Student: The target is cytidine deaminase from Bacillota: MNVNTIIEKEDIPVQELVRSALEARKKAYAPYSGYMVGAAVLTNELRIYTGCNIENASYSPSICAERTAVSKAVSEGKRRFKAIAVAGGPKGEEISQYAYPCGVCRQVLREFADPDEFIVIVARSGRDFKMHLLKELLPESFGPDNLKT

The starting minibinder is: MDPLERLRERVKGYSAIEVRFLVMSIKWRVRQEGKKEGLSDEEIEEIVRELKEIRDEILREMQ

Predicted structure:
């Protein structure tokens, strides 16, 4: 089933997710890198939770925007997700690249989502974004072609 | 202004896919705001049904 078919079947509010991710990005705490990321995750109940990246001076305690959004949703009892939008780029600049979830964040999403149906949206603006199934992003963490079809 | 004309104006320059995605976001907002306003599930779904009819008319005009 392709991305557009899933979006229509599940009534996924793509533009609202993108807008929410772009707004969440503005709230990022990124004093060390200046790289601001926002995310918006959609639950099976069609609730939207947002998050931004939260950096830490000691490196490893830093939390990505995707994990922030998922953690908020899970802390409120949500357990299954349908889609996420992510937007990222340097503070004070137009977003010029599509900010894909890192390997850790992809694995966090896999815990709570069906990778054959979960939609990952990476946005530069409200009308400039790309969409993928989560399964398309997971093979990059393992062997190069073992999961590709 | 007629709801069909309002949406038609809003989607000038959109592709058919962009129209579909916009309507999905409007449906989501209708459901969220309808619950806040105390509308019944039936009232909300009637509004959603009307939105779908308007969407389909717009898409037919684009063909």
């Amino acid at each position: 089933m392709n991305v557009n078919t899933i979006i229509e079947k599940e009534d996924i509010p793509v533009q609202e997710l993108v807008r929410s991710a772009l707004e969440a990005r503005k709230k990022a705490y990124a004093p060390y890198s200046g790289y601001m990321v926002g995310a918006a995750v959609l639950t099976n109940e069609l609730r939207i939770y947002t998050g931004c990246n939260i950096e830490n001076a000691s490196y490893s305690p830093s939390i990505c925007a995707e994990r922030t959004a998922v953690s908020k949703a899970v802390s409120e009892g949500k357990r299954r997700f349908k889609a996420i939008a992510v937007a990222g780029g340097p503070k004070g600049e137009e977003i010029s690249q599509y900010a894909y979830p890192c390997g850790v964040c992809r694995q966090v999403l896999r815990e709570f989502a069906d990778p054959d149906e979960f939609i990952v949206i990476v946005a530069r603006s409200g009308r400039d974004f790309k969409m993928h199934l989560l399964k398309e992003l997971l093979p990059e963490s393992f062997g190069p072609d073992n999961l590709k079809t | 202004m007629d709801p069909l004309e309002r949406l038609r104006e809003r989607v000038k320059g959109y592709s058919a896919i962009e129209v579909r995605f916009l309507v999905m976001s409007i449906k989501w907002r209708v459901r969220q705001e309808g619950k806040k306003e105390g509308l019944s599930d039936e009232e909300i779904e009637e509004i959603v049904r009307e939105l779908k009819e308007i969407r389909d008319e717009i898409l037919r005009e684009m063909q």

Tutor: All structures and binding outcomes here are computed predictions, not measurements.

Student: The first trial changes the binder with Y14R, E18R and L22F. Y14 packs against target R127, E18 forms a salt bridge with it, and L22 makes a backbone hydrogen bond to target Q15. Is this likely to hurt the interaction?

Tutor: Yes, it likely does, and no reliable pose emerges. Two arginines near target R127 could replace attraction with repulsion, though L22F may contribute. The starting design remains the current lead.

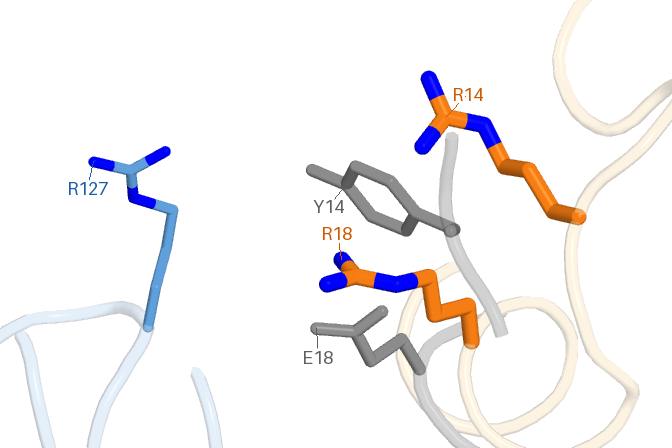
Binder changes E18R and Y14R near target R127, with old side chains gray, new ones orange and target residues blue. Dashes in these pictures mark polar contacts in a single prediction; the description keeps to bonds found in a majority of the models.

Student: Is L22H with S25D and W28Y expected to keep, gain or lose binding? L22 bonds to target Q15, and S25 touches P13 and bonds to the Q15 and E16 backbone. W28 rests on target P13, E16 and I48 and bonds to the L46 backbone.

Tutor: It is likely to lose binding, and its placement is uncertain. Three contacting residues change together, so none can be singled out.

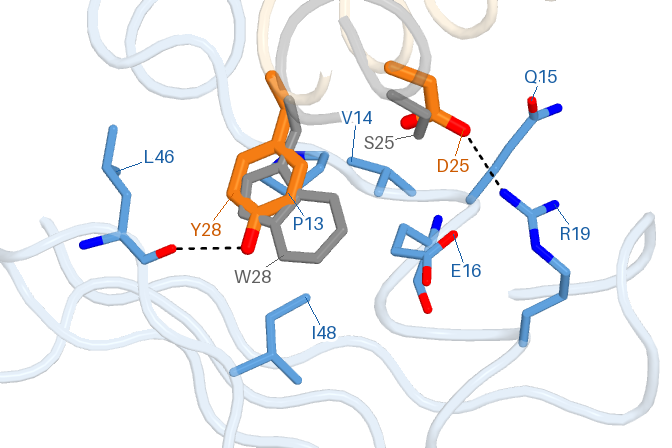
W28Y and S25D beside target P13, Q15, E16, R19, L46 and I48.

Student: How does binding shift with W28E alone, replacing that ring over target P13 and I48?

Tutor: Predicted binding shifts downward, with no convincing pose. Glutamate probably covers this nonpolar patch poorly, and it brings negative charge near target E16.

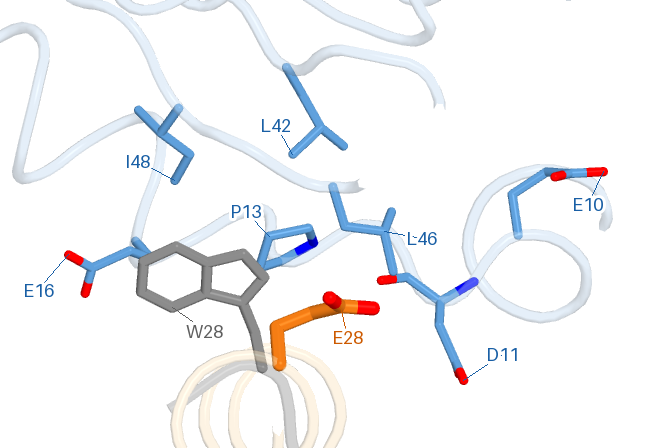
W28E overlaid on the earlier pose, near target P13, E16, L46 and I48.

Student: Do G13L, R20H, L22F and K27P hurt binding? G13 grazes target R127, R20 grazes E8, L22 bonds to Q15, and K27 pairs with D11.

Tutor: Yes, the prediction is worse and gives no dependable pose. Proline cannot keep the salt bridge and may distort the binder's second helix, but it is only one suspect among four.

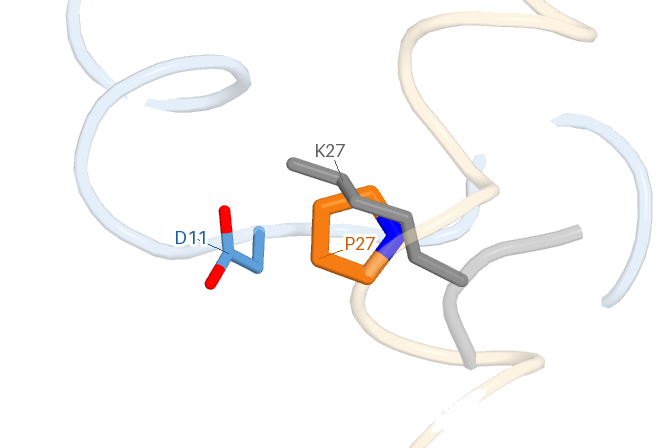
K27P beside target D11.

Student: G13W, L22S and W28F alter the residues at target R127, Q15 and the P13 patch, respectively. Is that likely to hurt?

Tutor: Yes, it likely hurts, and the binder has no clear placement. Phenylalanine lacks tryptophan's hydrogen bond donor, while replacing a loop glycine could strain the backbone. Their effects cannot be separated.

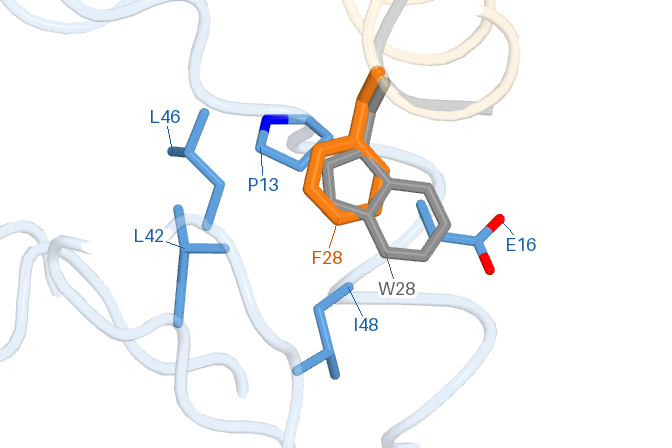
W28F near target P13, E16, L42, L46 and I48.

Student: M24 packs against target I7 and E8. Should M24L keep, gain or lose binding?

Tutor: It is likely to gain a great deal, and becomes the current lead. L24 keeps both partners, while binder I17 now packs against target N4 and binder K27 against D11. Leucine is less flexible and favors helices, so it may seat this face more firmly.

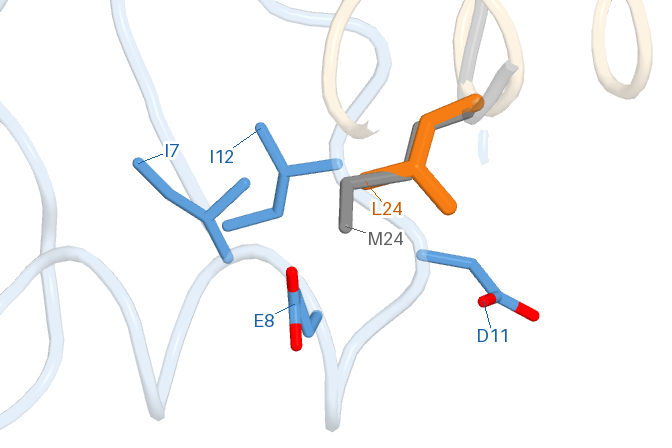
M24L near target I7, E8, D11 and I12.

Student: How does binding shift with F21L, K27I and W28Y? F21 lies against target I7 and M131, K27 packs and pairs with D11, and W28 covers P13, E16 and I48 while bonding to L46.

Tutor: It shifts upward in the prediction, and all three carry forward. L21 settles against target V14, Q15 and F129. I27 touches D11 without a salt bridge, and Y28 keeps the packing without the hydrogen bond. Binder L24 and R31 gain packing, while binder Y14, I17 and E18 lose their contacts. A snugger central helix may outweigh those losses. W28Y also appeared in a losing combination, so context seems to matter.

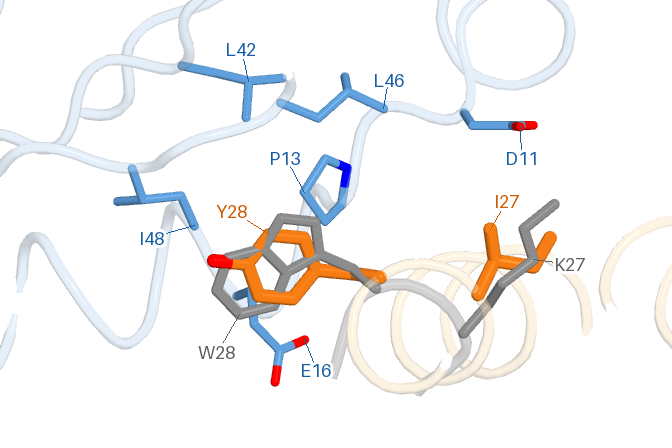
W28Y and K27I near target D11, P13, E16, L46 and I48.

Student: Do L22Y, S25D, Q32R and I47R hurt binding? In the current lead, L22 brushes target Q15, S25 bonds to E16, Q32 brushes L46, and I47 has no lasting contact.

Tutor: No, they are predicted to help, and this becomes the current lead. D25 packs against target Q15, bonds to the E16 backbone and forms a salt bridge with R19. Y22 still only brushes Q15, and neither new arginine holds a contact. The new bridge may offset D25's closeness to negative E16 and the loss of binder R29's bridge to it, though no variant isolates S25D.

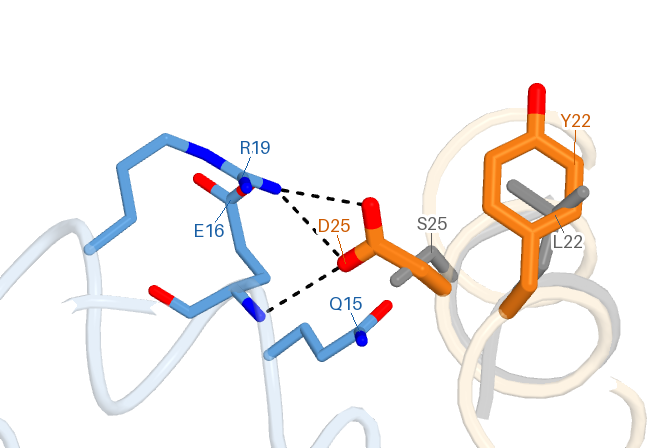
S25D and L22Y near target Q15, E16 and R19.

Student: Binder E9, in the first helix, has no stable target contact. Is E9D likely to hurt?

Tutor: No, the interaction probably stays about the same. D9 keeps the charge and also sits clear of the target. The change is not kept.

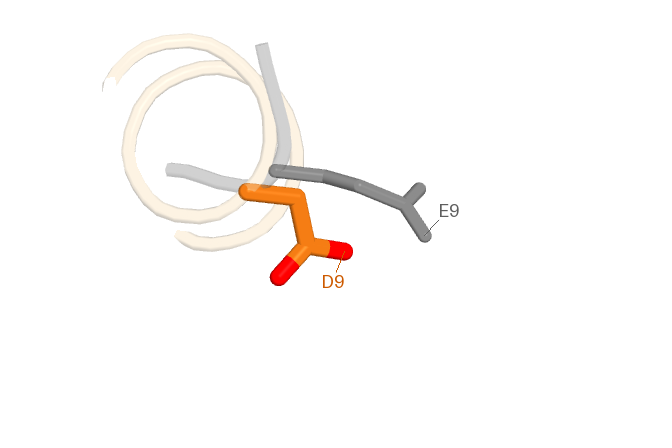
E9D, with no target residue close enough to draw.

Student: Y28 rests on target P13, E16 and I48. Is Y28H expected to keep, gain or lose binding?

Tutor: It is likely to lose heavily, with no trustworthy pose. Histidine is aromatic, but probably too small and polar for this patch.

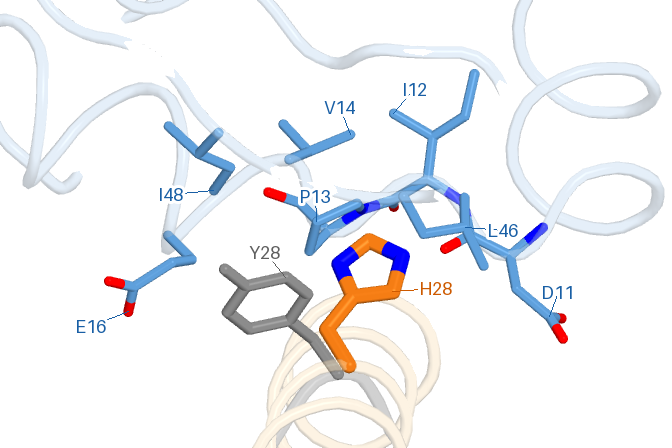
Y28H overlaid on the earlier pose, near target P13, E16, L46 and I48.

Student: How does binding shift with E46A, at a third-helix position with no persistent target contact?

Tutor: Predicted binding hardly shifts. A46 makes no contact either, which likely explains it. The current lead stands.

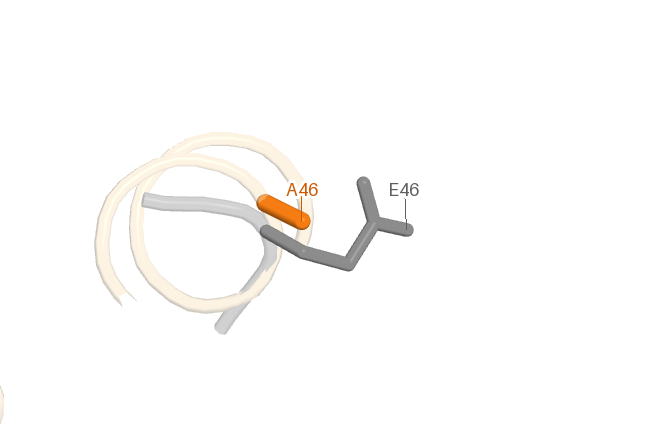
E46A, with no target residue within drawing range.

Student: Do A16D, K35M and K52R hurt binding? A16 and K35 hold no target contacts, while K52 pairs with target D11.

Tutor: No, they help in the prediction, and all join the current lead. R52 keeps the bridge, M35 lightly touches target E45 and L46, and D16 stays clear. Binder Y28 and R32 now pack against target L46, and Y28 bonds to its backbone. Closer seating there may explain the gain, but the responsible change is unclear.

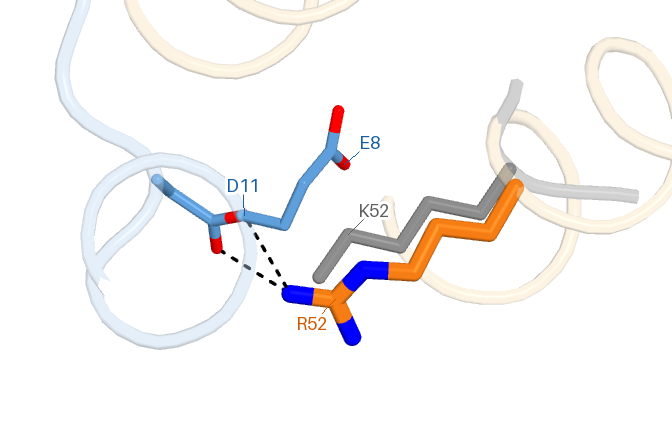
K52R near target E8 and D11.

Student: Is D2S, in a binder loop without steady target contact, likely to hurt?

Tutor: No, binding probably stays much the same. S2 is also away from the interface, and is not carried forward.

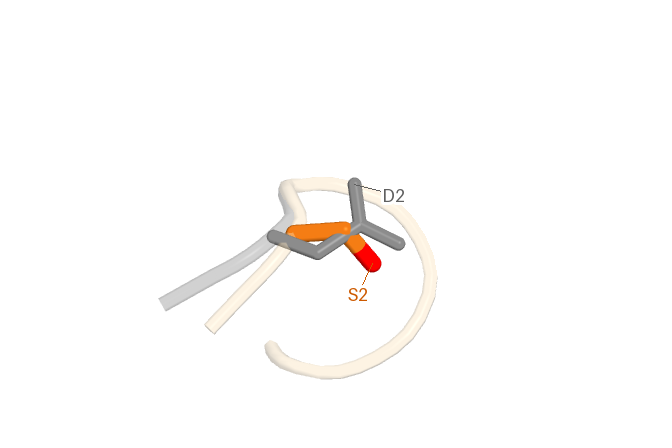
D2S, with no target residue near enough to show.

Student: Should R20M, L21A, R32K and R52Q together keep, gain or lose binding? R20 pairs with target E8, and L21 packs against V14, Q15 and F129. R32 lies on target L46 near R47, and R52 pairs with D11.

Tutor: They are likely to lose a lot, and no credible pose remains. Removing two bridging charges and shortening a packed side chain plausibly add up, though each one's share is unknown.

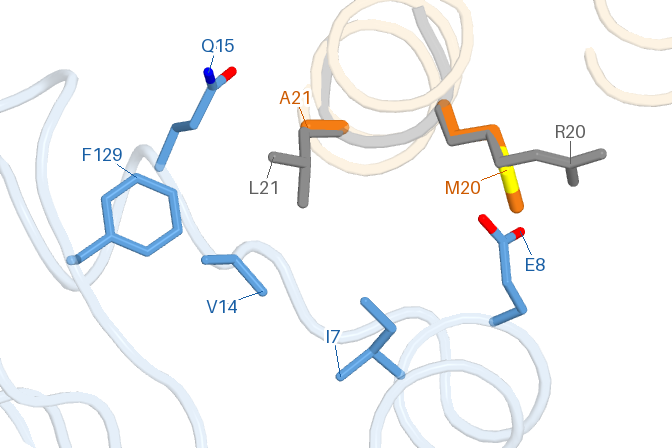
L21A and R20M overlaid on the earlier pose, near target I7, E8, V14, Q15 and F129.

Student: How does binding shift with K12R, Y22H, V30A and E57Q? Only Y22 reaches the target, just touching Q15.

Tutor: It is predicted to stay about level, so the current lead is unchanged. H22 touches Q15 just as lightly and the others make no lasting contact, which suggests these positions contribute little.

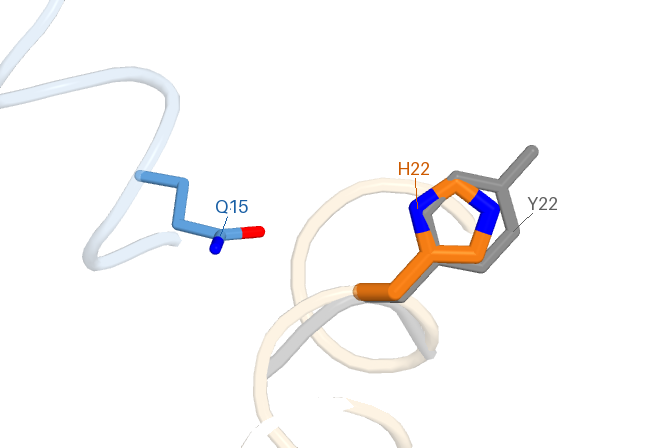
Y22H beside target Q15.

Student: Does Y28M hurt binding? Y28 now packs against target P13, L46 and I48 and bonds to the L46 backbone.

Tutor: Yes, predicted binding falls sharply. M28 still touches P13 and L46 but loses I48 and the hydrogen bond. Binder R32 trades its packing for a bridge to target E16 and a bond to the L46 backbone, apparently without compensating. A flexible nonpolar chain seems a poor substitute for a broad ring.

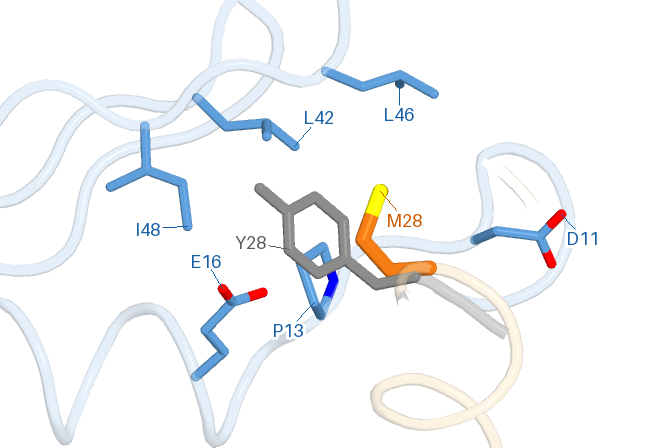
Y28M near target P13, E16, L42, L46 and I48.

Student: Which design is best overall, and what does this target want?

Tutor: The best is the current lead, established by A16D, K35M and K52R. Its modelled interface is confident and far better than the starting one: MDPLERLRERVKGYSDIEVRLYVLDIIYRVRREGMKEGLSDEEIEERVRELREIRDEILREMQ

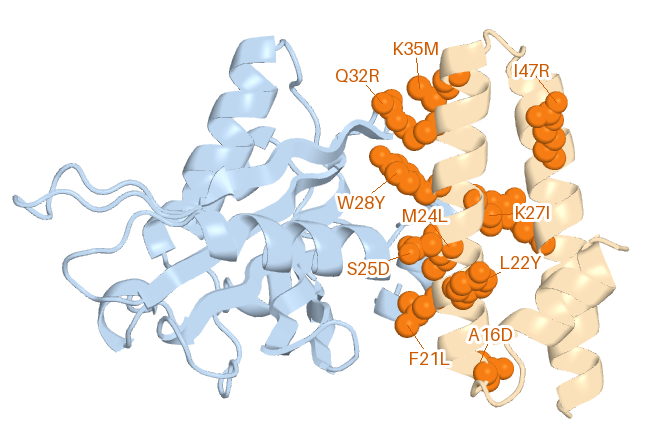
The final complex, with target pale blue, binder pale orange and side chains differing from the start as orange spheres.

Tutor: The predictions favor a binder whose second helix carries most of the interface. They favor leucine at binder position 24 against target I7 and E8, and a large aromatic with a hydrogen bond donor at 28, over P13, L46 and I48. Leucine at 21 against V14 and F129, isoleucine at 27 against D11, and aspartate at 25 facing R19 also fit, though each is supported only in combination.

Around that core, binder R20 and R55 pair with target E8, and binder R31 and R52 with D11. The predictions argue against glutamate, histidine or methionine at 28, and against stripping those charges together with the packing at 21. Proline within the contact helix is a likely risk, while changes at binder positions 2, 9 and 46 offer little.